Client: The target is a bacterial ACT domain-containing protein: MHRIDFRTDTPLDDLPRALDILRKLNYRLRAVAMTADDEGPARISISFSPNGLLSVETFAALVQRLPGVVDARHVAPAVAAPARQNDASLRESVFA

The starting nanobody, numbered sequentially, is: EVQLVESGGGLVQPGGSLRLSCAASGYTGPITAFGWYRQAPGKGREFVAAIILGYFIEYADSVKGRFTISRDNSKNTVYLQMNSLRAEDTAVYYCAAIFDDGKRPVYWGQGTQVTVSS

Structure prediction before any mutation:
């Protein structure tokens, strides 16, 4: 499972646009989260499954081109889970 | 019915050039991604180049500077100009498309053989 993280001052414009790109690429949406930063723009995370045709970096590059977006980056699936045992049950409850 | 038809493959000497074409028919809406993949014998299918959302172009590192992808929107056709061909470019080249119709993730053509040999 892959994730794109980005920040924006205009989330009501950029979040729908990012989701529309994901839909057009025919990726499967898994989760969307947004948090307000005490010091700056909203932080958005979109978790998804790619369809295997295009690179995941393609989605990150397209999101970076959105007008209000800064710091768009792909977060690769973890190679090694840092807090393995304790977090296993927690991870199950957050995503189906 | 949507169809992708490739043409332009053939036999060419190392250092030579070929131009591949792929015409999409049976769909008049937007094409999200339009591009090329290749498969050499005994290997997996490898990305070559694509035009995404009509304007964003990506190339595999192995072909950058040698291959150029372009599109003729009036004919719903994508082209791959292949220059400075090498033996390792020998493969079946497949056209691939993702249409903005919400149906299938990928449509594939039948493939066209490119052989680079002395």

Consultant: All structures and outcomes here are model predictions, so experiments might show something different.

Client: Tell me what isoleucine 52 to methionine plus tyrosine 55 to phenylalanine does to predicted affinity. In CDR2, Ile52 rests against target Leu54 and Thr58, and Tyr55 against Leu62.

Consultant: It lowers predicted affinity. No reliable pose emerges, and this mutant alone cannot separate the two edits.

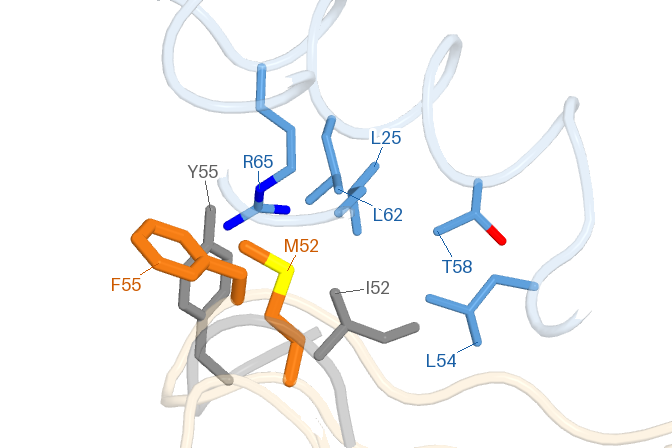
Isoleucine 52 to methionine and tyrosine 55 to phenylalanine near target Leu54, Thr58 and Leu62, with old side chains gray, new ones orange and the target blue. These views use one predicted model apiece and draw its polar contacts as dashes; only those that persist from model to model count as bonds in the text.

Client: Predict the consequence of glutamate 58 to tryptophan. This CDR2 glutamate hydrogen-bonds to the target's Thr58.

Consultant: Probably weaker engagement. The pose is uncertain, but a bulky ring that cannot replace the carboxylate as a hydrogen-bond acceptor is a plausible cause.

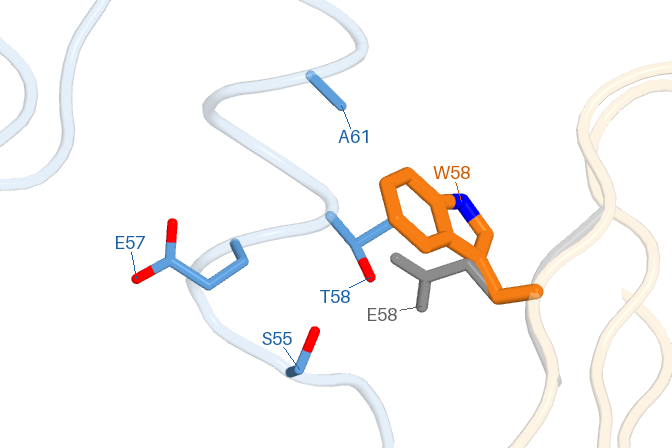
Glutamate 58 to tryptophan near target Ser55 and Thr58.

Client: Is the phenylalanine 56 to isoleucine mutant predicted to bind weaker than the running best, or stronger? The CDR2 ring lies across target Thr58, Ala61, Leu62 and Arg65.

Consultant: Weaker, most likely. There is no dependable pose, though a branched side chain may cover that helix less well than a flat ring.

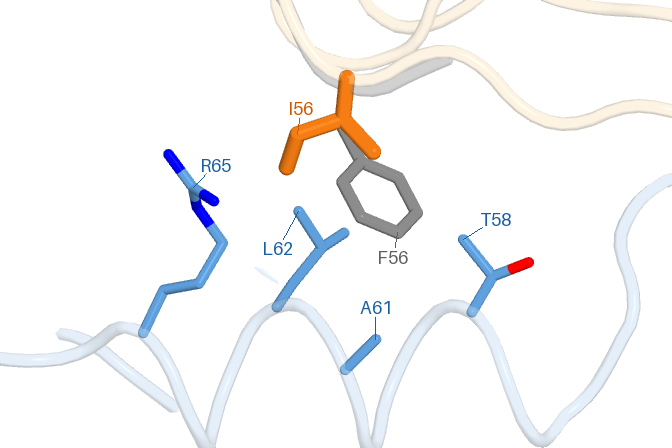
Phenylalanine 56 to isoleucine near target Ala61, Leu62 and Arg65.

Client: What does arginine 104 to glycine do to predicted affinity? This CDR3 arginine only grazes target Asn26.

Consultant: Predicted affinity is about unchanged, so the start stays. The pose is unresolved, but the arginine seems to contribute little.

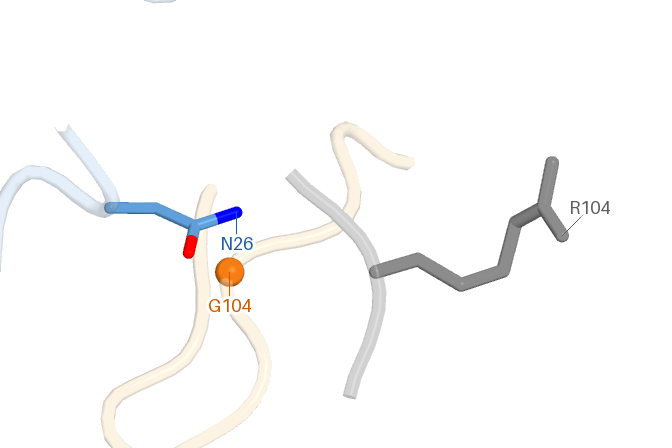
Arginine 104 to glycine near target Asn26.

Client: Predict the effect of tyrosine 55 to phenylalanine alone, where the ring meets target Leu62.

Consultant: Probably no change in engagement. Phenylalanine keeps that contact, so the hydroxyl looks dispensable. That casts suspicion on Met52 in the earlier pair.

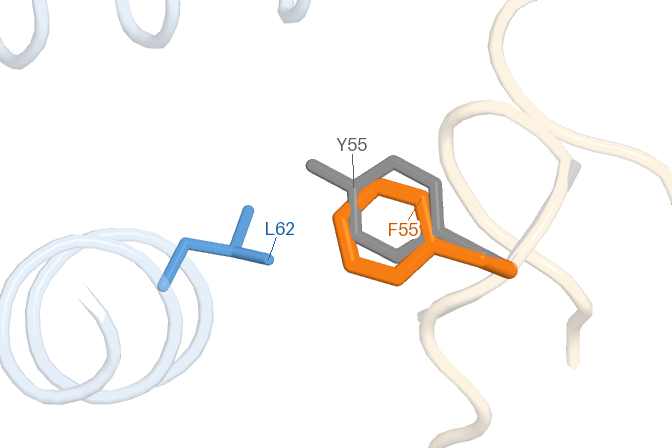
Tyrosine 55 to phenylalanine beside target Leu62.

Client: With arginine 104 to asparagine, at that faint contact with target Asn26, is the nanobody expected to bind weaker or stronger?

Consultant: Probably neither. Asparagine hydrogen-bonds to the backbone of target Arg23, and both nestles against Asn26 and bonds to it through its own backbone. These additions bring no clear gain, so the start remains the running best.

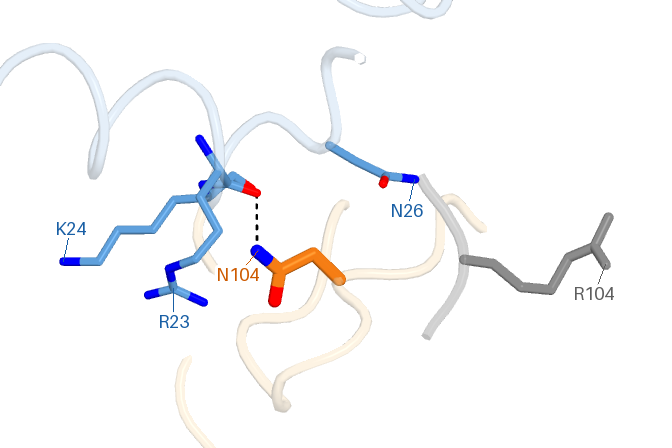
Arginine 104 to asparagine near target Arg23 and Asn26.

Client: Tell me what isoleucine 52 to glutamine plus aspartate 100 to glutamate does. Ile52 touches target Leu54 and Thr58, while Asp100 in CDR3 forms a salt bridge with Arg23.

Consultant: It lowers predicted affinity and leaves no trustworthy pose. A polar amide may suit the greasy Leu54 poorly, but either edit could be responsible.

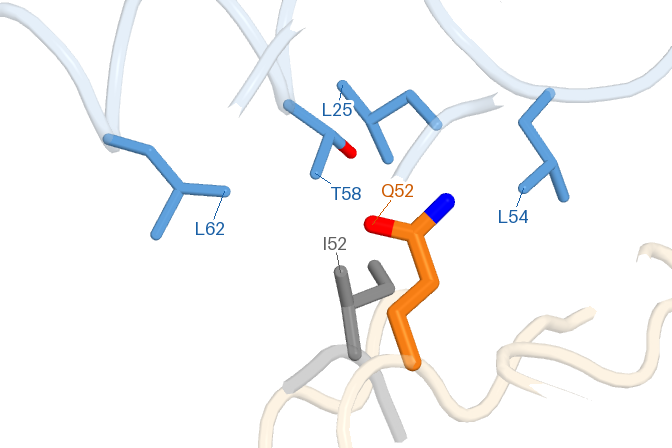
Isoleucine 52 to glutamine near target Leu54 and Thr58.

Client: Predict the consequence of phenylalanine 56 to tyrosine with glycine 102 to glutamine. Phe56 spans the target helix from Thr58 to Arg65, and Gly102 in CDR3 has no lasting contact.

Consultant: Probably stronger engagement, making this the running best. Tyr56 lies on target Ala61 and Leu62, Gln102 brushes Asn26, and binder Ile98 now reaches Leu54. The ring is preserved, but neither edit can be credited alone.

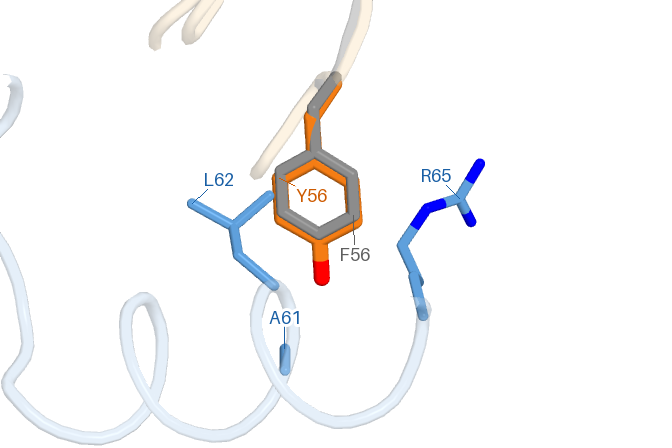
Phenylalanine 56 to tyrosine near target Ala61, Leu62 and Arg65.

Client: Is the phenylalanine 99 to leucine mutant predicted to bind weaker or stronger? This CDR3 residue skims target Lys24 and Asn26.

Consultant: Roughly equal, most likely, so it is not kept. Leucine makes no persistent contact, suggesting those light touches matter little.

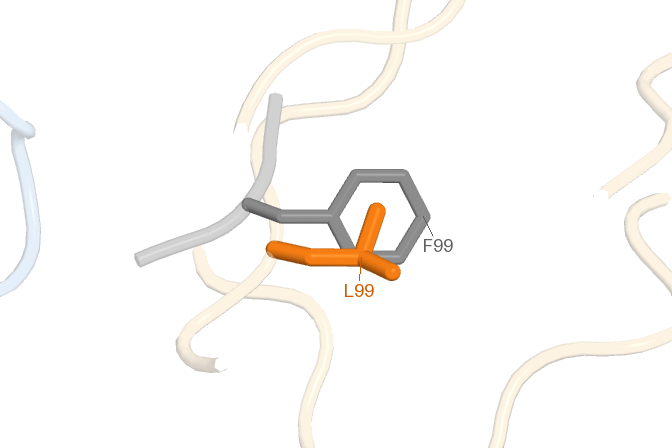
Phenylalanine 99 to leucine, with no target residue close enough to draw.

Client: What does alanine 33 to valine do to predicted affinity? In CDR1, the alanine hardly reaches target Leu54.

Consultant: It raises predicted affinity and is carried forward. Valine packs against Leu54, its extra methyl groups probably filling a hydrophobic gap. Binder Ile98 trades Leu54 for Asn26, and binder Thr32 loses target Leu25.

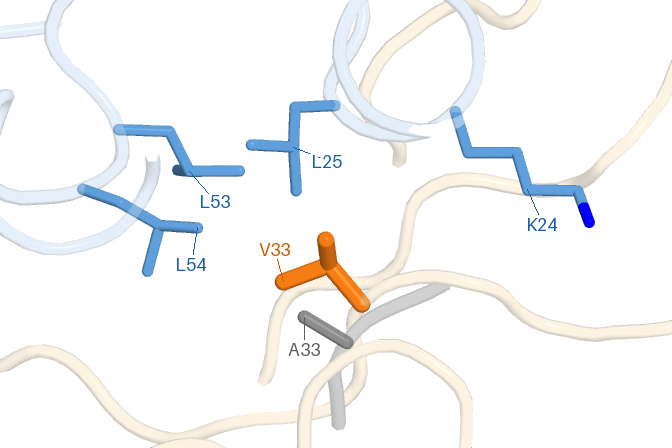
Alanine 33 to valine near target Leu53 and Leu54.

Client: Predict the effect of aspartate 100 to glutamate alone, at the salt bridge with target Arg23.

Consultant: Probably stronger engagement, and it joins the running best. Glutamate keeps the bridge and also leans on target Lys24, presumably thanks to its extra methylene, although binder Arg104 loses a backbone hydrogen bond to Asn26. This points to Gln52 as the earlier liability, though the background has changed.

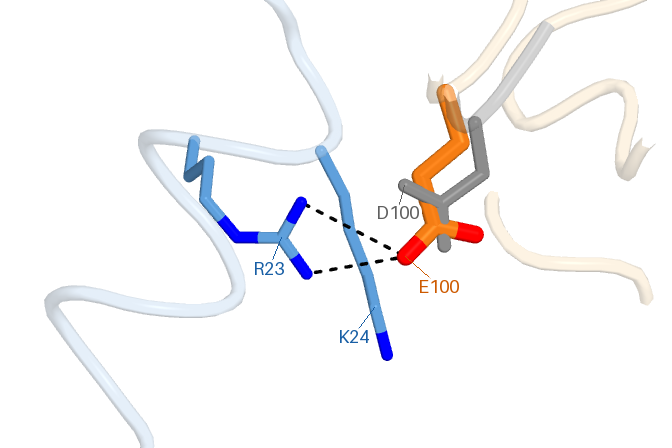
Aspartate 100 to glutamate beside target Arg23 and Lys24.

Client: Is the tyrosine 55 to phenylalanine mutant expected to bind weaker or stronger now that the ring sits against target Arg65?

Consultant: Probably neither, so tyrosine stays. Phenylalanine holds the same contact, while binder Tyr56 gains target Thr58 and Ile98 loses Asn26. Again the hydroxyl seems optional.

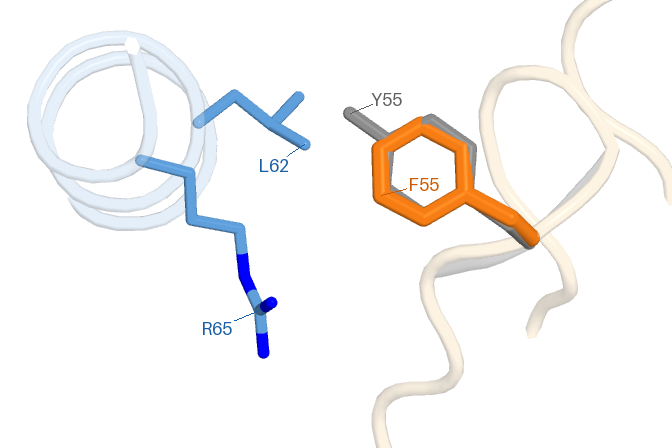
Tyrosine 55 to phenylalanine near target Leu62 and Arg65.

Client: Tell me what tyrosine 56 to isoleucine does. The tyrosine currently contacts target Leu62 and Arg65.

Consultant: It lowers predicted affinity sharply. Isoleucine still touches both, and binder Leu53 loses target Ile21, which hardly explains so large a drop. With isoleucine twice unfavorable here, I infer that this helix prefers a broad aromatic face.

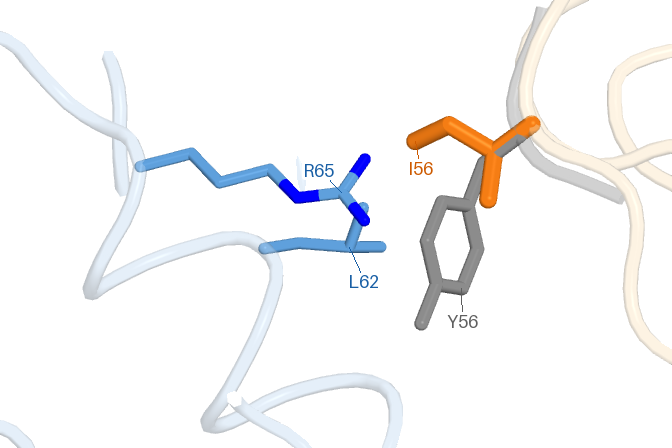
Tyrosine 56 to isoleucine beside target Leu62 and Arg65.

Client: Predict the consequence of isoleucine 52 to valine with valine 106 to alanine. Ile52 presses on target Leu54, and Val106 in CDR3 on target Leu53.

Consultant: Probably stronger engagement, and both edits are kept. Val52 retains Leu54, Ala106 only brushes Leu53, and binder Tyr56 gains target Thr58 and Ala61. Smaller side chains may let the helix settle closer, though their separate effects are unknown.

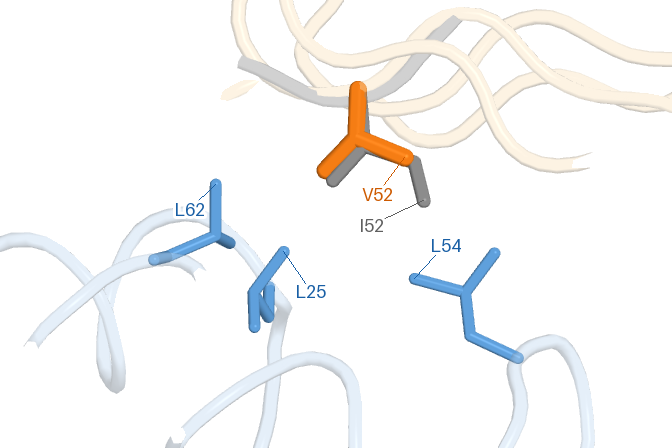
Isoleucine 52 to valine near target Leu25, Leu54 and Leu62.

Client: Is the arginine 104 to glycine mutant predicted to bind weaker or stronger in this background? The arginine is just within reach of target Asn26.

Consultant: Stronger, most likely, giving a new running best. Gly104 forms a backbone hydrogen bond to Asn26, and binder Asp101 gains a salt bridge with target Arg23. Glycine may let the loop adjust, but since it was neutral earlier, the benefit apparently depends on the intervening edits.

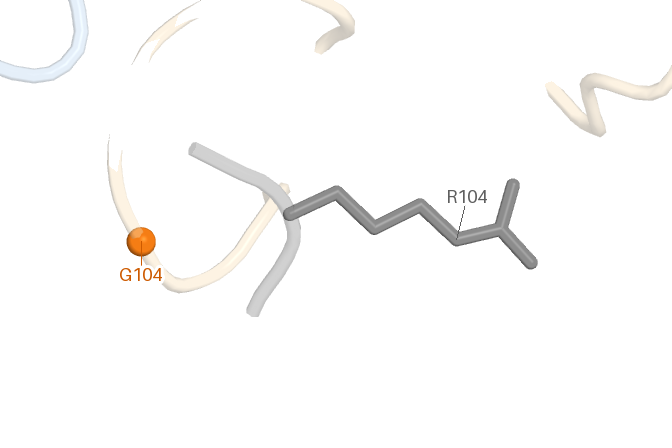
Arginine 104 to glycine, with no target residue close enough to draw.

Client: What does threonine 32 to glutamine plus glutamate 58 to tyrosine do? Thr32 in CDR1 touches target Lys24 and hydrogen-bonds to its backbone. Glu58 lies against target Ser55 and hydrogen-bonds to its backbone and to Thr58.

Consultant: It lowers predicted affinity greatly. Gln32 still touches Lys24 and Tyr58 touches Thr58, but those hydrogen bonds vanish. The pose shifts, adding contacts with target Leu25, Leu53 and Phe95, while binder Tyr55 loses Leu62 and Tyr56 loses Thr58 and Ala61. The bonds probably held the binder in register, though neither edit is isolated.

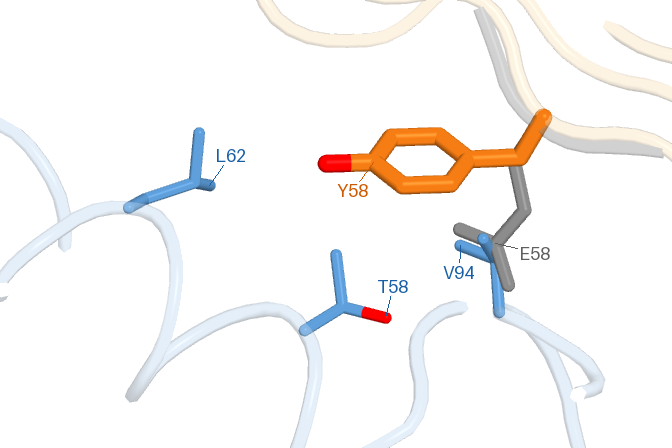
Glutamate 58 to tyrosine near target Thr58, Leu62 and Val94.

Client: Which design is best overall?

Consultant: The one carrying Val33, Val52, Tyr56, Glu100, Gln102, Gly104 and Ala106. It is predicted to bind far better than the start, with a confidently modelled interface: EVQLVESGGGLVQPGGSLRLSCAASGYTGPITVFGWYRQAPGKGREFVAAIVLGYYIEYADSVKGRFTISRDNSKNTVYLQMNSLRAEDTAVYYCAAIFEDQKGPAYWGQGTQVTVSS

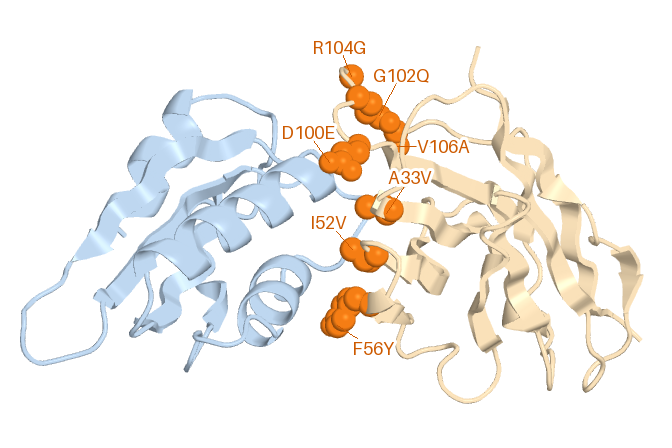
The final complex, with the target pale blue, the binder pale orange and changed side chains as orange spheres.

Client: So what does this target want from a binder?

Consultant: The predictions favor hydrophobic cover for its exposed loop. Compact valines at binder positions 33 and 52 meet target Leu54, while Tyr37, Ile98, Ala106 and Trp108 surround target Leu53, with Tyr37 also bonding to its backbone. The helix bearing Leu62 and Arg65 favors an aromatic at binder 56 and accepts tyrosine or phenylalanine at 55, while binder Leu53 links it to target Ile21 and Lys24.

Around that core, they favor acidic side chains at binder 100 and 101 facing target Arg23, glycine at 104 beside Asn26 once the other edits are present, and the hydrogen bonds of binder Thr32 and Glu58. They argue against isoleucine at 56, bulky aromatics at 58 and, less certainly, long or polar side chains at 52.